A methionine lay near the middle of the binding site on this DUF2202 domain-containing protein, its flexible, oily side chain part of a helical surface that was nonpolar at the center and charged around the rim. The starting design, a 79-residue minibinder, set its first two helices against that surface.

Target sequence: MNLTYTGELSEEEKEALLYIVEEEKLARDVYLTLYEKCNLTVFEMIAQSEQRHMDAVLMLIEKCNLTTPSTLDEVGVFENQELQELYNKLISMTTDKVEALKVGALIEETDIQDLVEWLTKVDNQDIIQVFGNLMKGSENHLRAFVRNLEVRGVSYEPQVLSEDQVNEILSSQ

Starting binder: EEDDYDDDEEEREDEEYQKNDFKTILKILKQYLEKIEGKDGADPKKIKRLEKVIKVLQEWADNDDGNDDFDNDIRVDDD

Co-folded model of the target and the binder:
């Protein structure tokens, strides 16, 4: 990646980077917590993937000289208050493995929806490429969570995205 | 390596999730574009940006066998 931008991002682009890095952190932190509660390997594996997603966004943040959120190394602590409240809510919802898997799928659907919305607000090609790759990762994560539900006899119902969107994601593997 | 063994690449080294996901992402984005184009008062900047995003990501999908990657070359490190 040849970085040619510095301090030229729009305010919306800066906002997108800061929001998305904490949203990927939300996914990582929830999955780390759910792994401790449920011992499902899928949570540990996907938490590692979310760290790589955070690192990709963080690279753009640092190259653009934005102030990095101070919370990235503290599990369950966020600068963005909406993400802090979402973390607290999601952790409190989980009582067993099936509910934990549904929380994972909810997070991935939310990430995809948010990325689509942010992509309507950015022009920088490096951001577009990184966010597109994050969408690709979130679709893979959704497939993994749904597969884990299916082996337990649970049919997945979309929680955020439309039925058509989820069906497209699940049928494309 | 210069040869094109599409079936082998897709099947064995398990790069399938990367190729398929761009196709799915593009469908989702095009559906969203169609939704906002159909609304009265749709923001022309938002539409133009989404059209650009679709073009950028479509080009990635078309060139997934080339030496193009999103972070350029994670594969050198994976092995």
């Amino acid at each position: 990646m040849n970085l040619t931008y510095t301090g030229e991002l729009s305010e919306e682009e800066k906002e997108a980077l800061l929001y998305i890095v904490e949203e990927e952190k939300l996914a990582r932190d929830v999955y780390l917590t759910l792994y401790e509660k449920c011992n499902l390997t899928v949570f540990e594996m996907i938490a590692q993937s979310e760290q790589r997603h955070m690192d990709a966004v963080l690279m753009l943040i640092e190259k653009c000289n934005l102030t990095t959120p101070s919370t990235l190394d503290e599990v369950g602590v966020f600068e963005n208050q909406e993400l802090q409240e979402l973390y607290n809510k999601l952790i409190s919802m989980t009582t067993d493995k099936v509910e934990a898997l549904k929380v994972g799928a909810l997070i991935e659907e939310t990430d995809i929806q948010d990325l689509v919305e942010w992509l309507t607000k950015v022009d920088n090609q490096d951001i577009i490429q990184v966010f597109g790759n994050l969408m690709k990762g979130s679709e893979n994560h959704l497939r993994a969570f749904v597969r884990n539900l299916e082996v337990r006899g649970v049919s997945y119902e979309p929680q955020v995205l439309s039925e058509d969107q989820v069906n497209e994601i699940l049928s494309s593997q | 390596e210069e040869d094109d063994y599409d079936d082998d690449e897709e099947e064995r080294e398990d790069e399938e999730y990367q190729k398929n996901d761009f196709k799915t992402i593009l469908k989702i984005l095009k559906q969203y574009l169609e939704k906002i184009e159909g609304k009265d008062g749709a923001d022309p900047k938002k539409i133009k940006r989404l059209e650009k995003v679709i073009k950028v990501l479509q080009e990635w999908a078309d060139n997934d066998d080339g030496n193009d990657d999103f972070d350029n070359d994670i594969r050198v490190d994976d092995d």

All structures and binding outcomes here came from a model's predictions, and none was measured in an experiment. Each variant was made from, and compared with, the best design so far, called the baseline.

The first variant, Y17I, replaced a loop tyrosine that only grazed the target's N140. Computed binding stayed about level, and the substitution was dropped. The binder shifted, leaving the isoleucine in faint contact with target residues R143, R147 and S172. Neither side chain seemed to have a real seat.

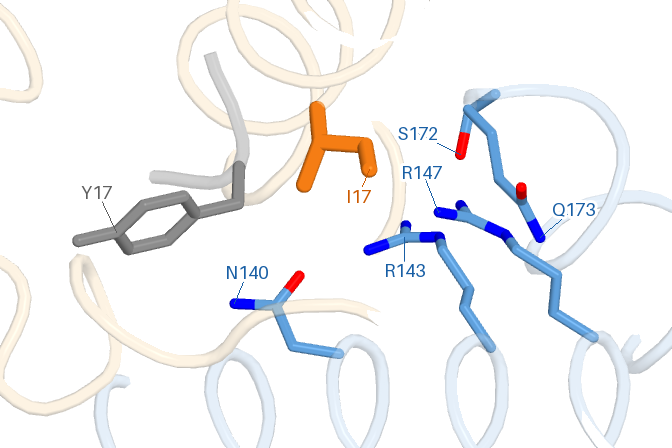
Y17I near target N140, R143, R147 and S172, with the old side chain gray, the new one orange and target residues blue. Only one of the repeated predictions is pictured each time, with dashes for its possible hydrogen bonds; the text goes by what most predictions agree on, which may be fewer bonds.

E15G+T24I changed a loop glutamate with no lasting target contact and a helix 1 threonine that lay against target E139, E168 and I169 and hydrogen-bonded to S172. The pair was predicted to strengthen binding and became the baseline. In a shifted pose, I24 gave up the hydrogen bond but kept the other neighbors, while G15 stayed clear of the target. Isoleucine plausibly suited I169 and the carbon stems of the glutamates better, although neither substitution was tested alone.

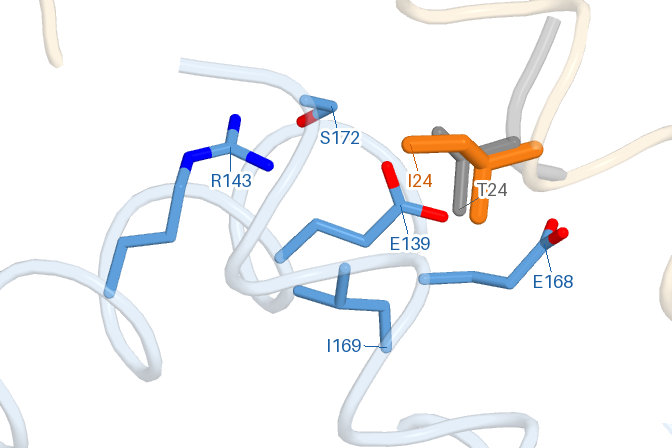
T24I among target E139, E168, I169 and S172.

E11A removed the charge from another loop glutamate without a regular partner on the target. Predicted affinity hardly moved, so the baseline stood. The alanine found no partner either, though the pose changed and brought the binder's D21 near the similarly charged target E139.

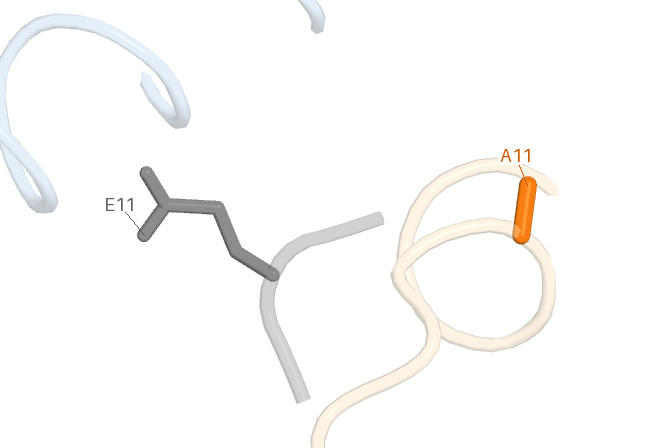
E11A, with the old binder laid onto the new pose and no target residue close enough to draw.

I25V trimmed one carbon from a helix 1 residue that rested on target M135, K136 and E139. Computed binding went up, and the valine was kept. It still touched M135 and K136, and its backbone hydrogen-bonded to E139. Elsewhere, the binder's F22, L29 and F70 picked up target N133, M135 and A56, respectively. A slightly smaller branched side chain may have let the helix settle more snugly around the methionine.

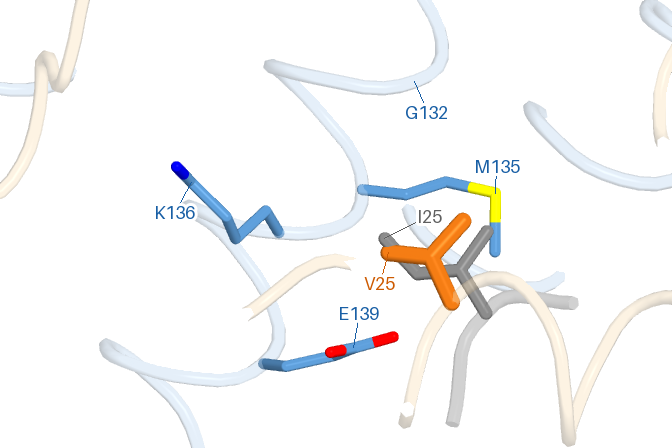
I25V beside target G132, M135, K136 and E139.

I24Y+I28K replaced two helix 1 isoleucines. I24 had been touching target E139, E168, I169 and S172, while I28 covered M135 and I169. This variant was predicted to destabilize the complex severely and was discarded. The model could no longer place the binder reliably, so there were no new contacts to read. Burying a lysine's charge against nonpolar residues is costly, and tyrosine may have been too bulky, but the blame could not be divided between them.

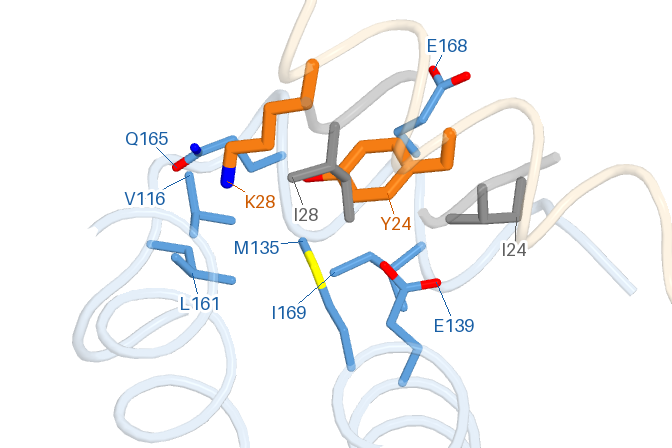
I24Y+I28K with target M135, E139, E168 and I169.

E11A came up again on the newer baseline, where the glutamate still had no consistent contact with the target. Once more, computed binding was essentially unchanged, and the substitution was left behind. The alanine also stayed out of the interface.

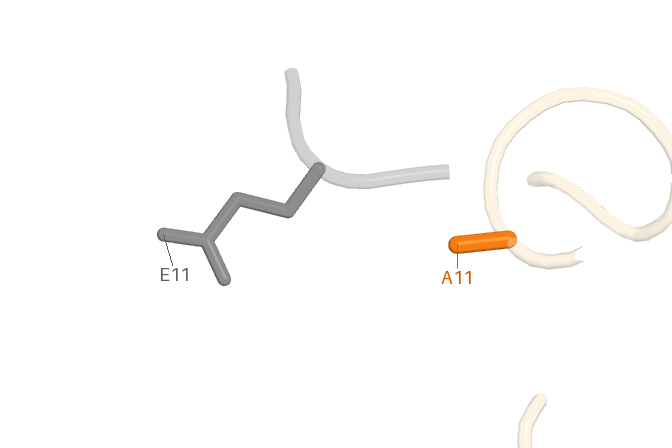
E11A, with the old binder overlaid on the new pose and no target residue in drawing range.

D73K reversed the charge of a helix 3 aspartate that just brushed target M45. It was expected neither to help nor to hurt, and was not kept. The lysine made no lasting contact, and a new hydrogen bond from the binder's D71 to target H53 brought no evident benefit.

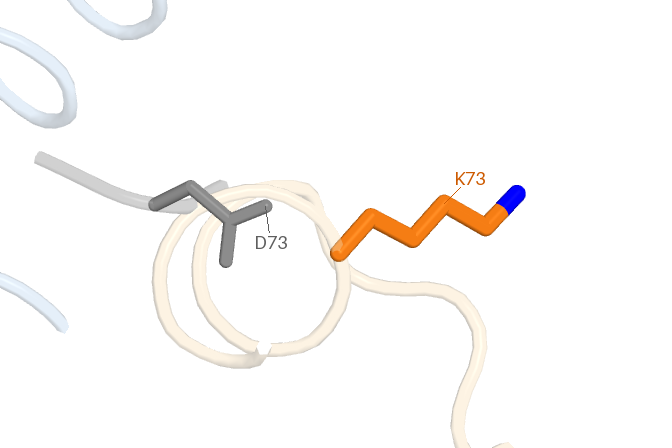
D73K, with the old binder laid onto the new pose and no target residue near enough to show.

D77E lengthened an aspartate in the binder's tail that lay against target L40 and T41, hydrogen-bonding to T41 and, through its own backbone, to N148. Predicted affinity held steady, and the baseline remained. Yet the glutamate had no stable contact, the pose moved, and the binder's I74 and V76 lost their hold on target A144, N148 and V151. Contacts that vanished so cheaply had probably contributed little.

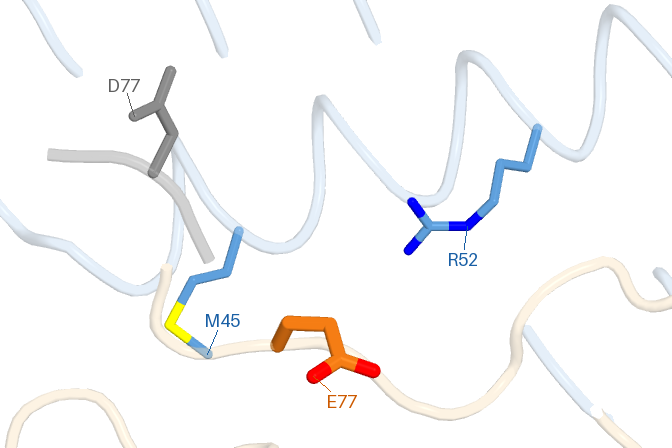
D77E near target M45 and R52, with the old binder laid onto the new pose.

K46D reversed a charge on helix 2, where the lysine had formed a salt bridge with target E117 and leaned on T120. Predicted affinity rose, making this the new baseline. The aspartate still touched T120 but now paired with target K121, and the binder's D77 gained a hydrogen bond to the backbone of target V42. This part of the rim offered both charges, and the short acid may have made the better pairing. Breaking a salt bridge need not be costly when another partner is within reach.

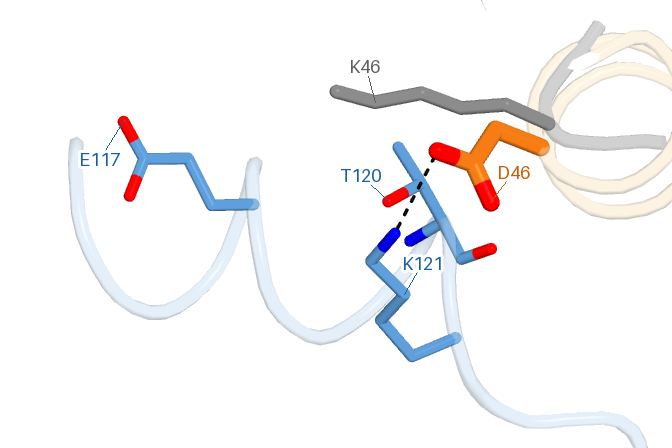
K46D with target E117, T120 and K121.

K27N exchanged a helix 1 lysine, salt-bridged to target E168, for a shorter, neutral amide. There was no clear change in computed binding, and the lysine stayed. The asparagine touched and hydrogen-bonded to E168, which the binder's I24 also contacted, perhaps making up for the lost charge pair.

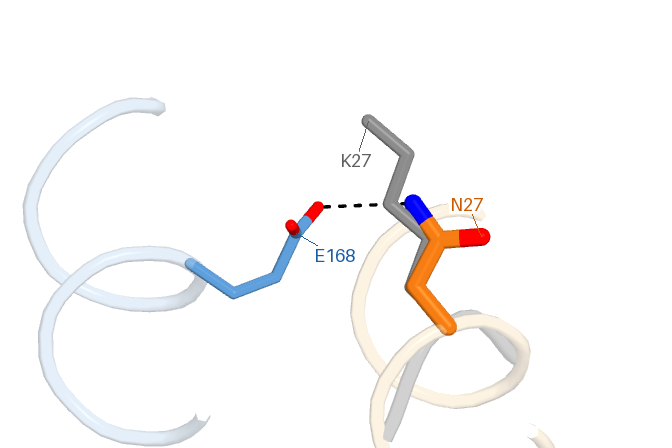
K27N facing target E168.

D71N neutralized a helix 3 aspartate that hydrogen-bonded to target S49 and sat against G137 and H141. The complex was predicted to be about as stable as before, and the variant was set aside. The asparagine merely skimmed target K136, another sign that this end of the binder carried little load.

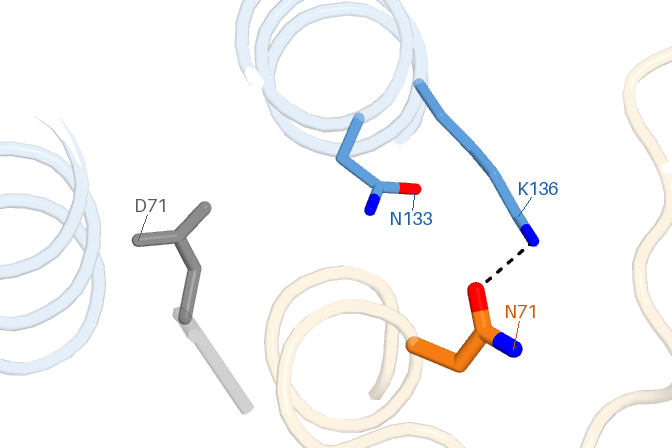
D71N near target N133 and K136, with the old binder laid onto the new pose.

E13R flipped the charge of a loop glutamate that had no settled contact with the target. Predicted binding stayed much the same, so it was not adopted. The arginine likewise engaged nothing, which probably left its charge with little to influence.

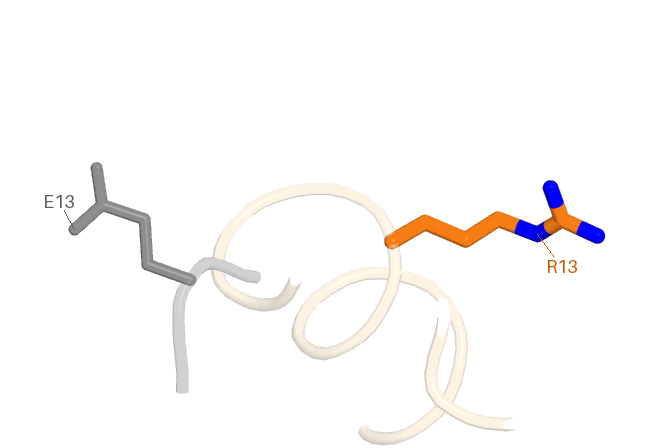
E13R, with the old binder overlaid on the new pose and no target residue close enough to appear.

L57F+D71N enlarged a helix 2 leucine lying on target I128 and G132, and again replaced the aspartate beside target S49, G137 and H141. Computed binding went neither up nor down appreciably, and the baseline was retained. F57 kept the leucine's partners, while N71 came away from the target. As the pose shifted, the binder's Q31, R49 and W60 gained contacts with target Q165, E12 and I128, but its V25, L29 and K52 lost contacts with target K136, M135 and D123. The gains and losses may have canceled.

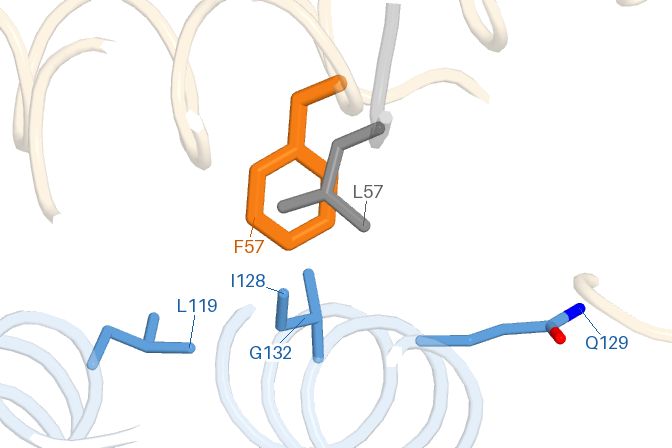
L57F among target L119, I128, Q129 and G132.

V25A+V53L shrank the helix 1 valine on target M135 and K136 and enlarged the helix 2 valine on target L119 and I128. Together they were predicted to weaken binding sharply, and neither was carried forward. No dependable bound arrangement emerged. Alanine might have left a gap over M135, or leucine might have propped helix 2 away from the target, but the pair could not distinguish these explanations.

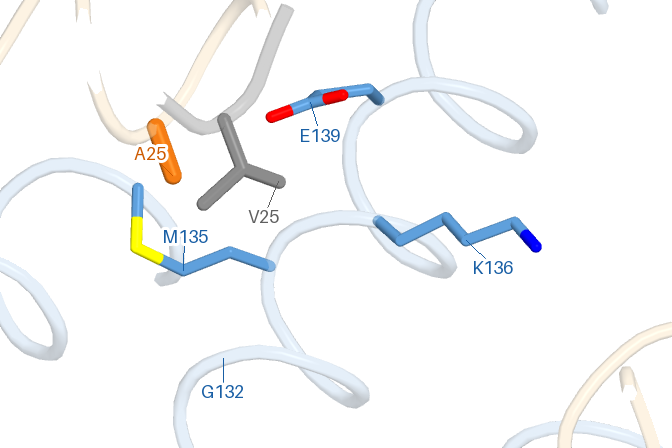
V25A beside target G132, M135, K136 and E139.

I74F put an aromatic ring in place of a helix 3 isoleucine that contacted target I46 and H141. It made little difference to predicted affinity and was dropped. The phenylalanine only glanced off target S49 and N140, suggesting that the isoleucine's contacts had been dispensable.

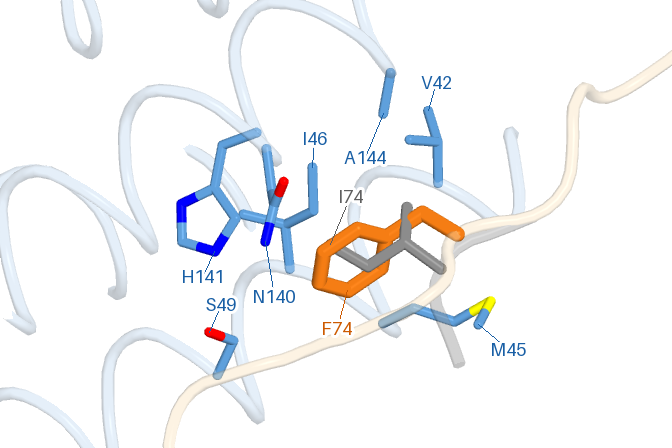
I74F near target I46, S49, N140 and H141.

F70L+D77E altered a helix 3 phenylalanine resting on target H53, along with the tail aspartate that engaged target L40, T41, V42 and N148. The predicted stability of the complex was about the same, leaving the baseline in place. L70 still met target H53 and made a backbone hydrogen bond to S49, whereas E77 scarcely reached N148. Again, the tail's hydrogen bonds seemed to count for little.

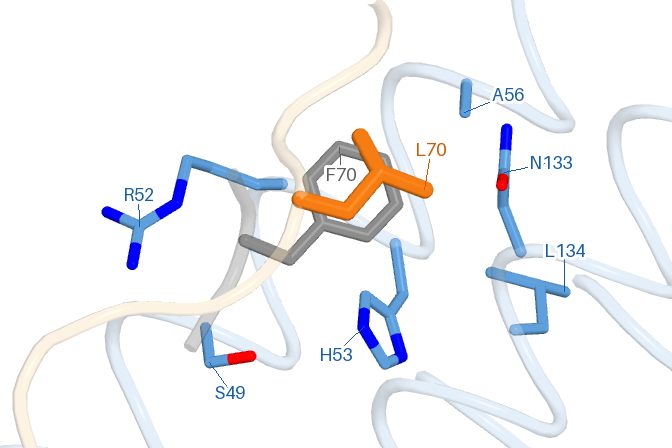
F70L with target S49, H53, A56 and N133.

V53A cut back the helix 2 valine that sat on target L119 and I128. The substitution was predicted to stabilize the complex and was kept. Alanine reached both of those residues, and the binder's L50 and K52 now pressed against target L119 and D123, respectively. Against that, the binder's R49 lost its salt bridge to D123 and moved near the positive charge of target K121. The smaller side chain probably let helix 2 sit closer, a reading consistent with the poor prediction for the pair containing V53L.

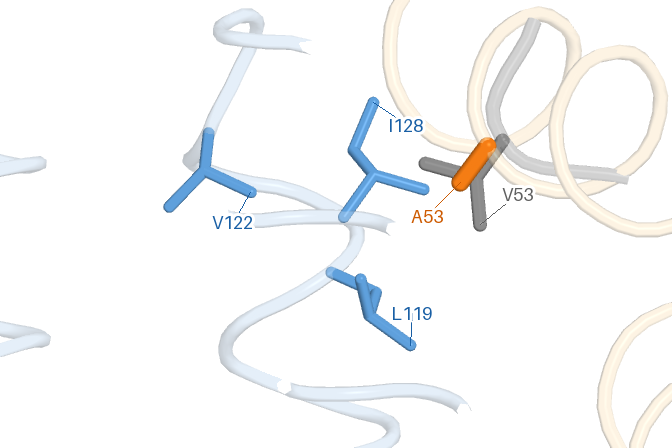
V53A against target L119, V122 and I128.

The best design overall carried E15G+T24I+I25V+K46D+V53A. It was predicted to bind far better than the starting binder, with a confidently modeled interface.

Final binder: EEDDYDDDEEEREDGEYQKNDFKIVLKILKQYLEKIEGKDGADPKDIKRLEKAIKVLQEWADNDDGNDDFDNDIRVDDD

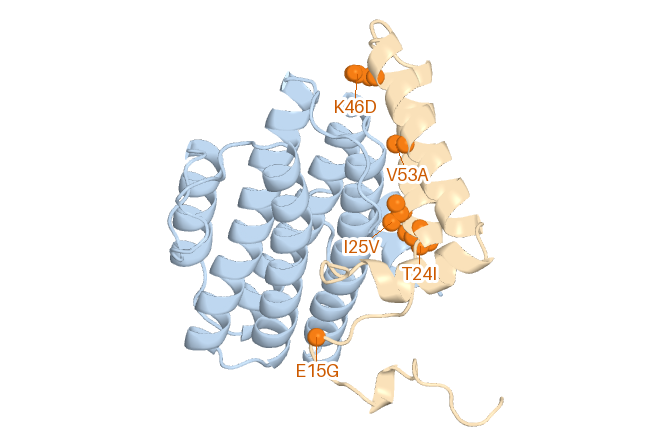
The final complex, with the target pale blue, the binder pale orange and side chains that differ from the start as orange spheres.

For this target, the predictions favored two helices fitted closely over the nonpolar center of the site. On helix 1, the binder's I24, V25, I28 and L29 covered target M135, I169, V116 and L119, with Y32 alongside on V116 and T120. On helix 2, L50, A53, V56 and L57 covered target L119 and I128, with W60 reaching Q129 and N133. Several of these binder positions were never varied, so their importance rested on the modeled contacts alone.

Where it was tested, fit appeared to matter more than bulk. Valine was preferred to isoleucine at binder position 25, and alanine to valine at 53, while isoleucine at 24 was favored as part of a pair. At the rim, the predictions preferred an aspartate at 46 facing target K121, and accepted either lysine or asparagine at 27 opposite target E168.

Substitutions confined to the binder's early loop, helix 3 or tail left computed binding about where it was, however convincing some of their contacts looked. The combinations to avoid were a large ring at 24 with a charge at 28, and alanine at 25 with leucine at 53. What the predictions favored was compact, nonpolar side chains in the center and well-matched charges at the edge.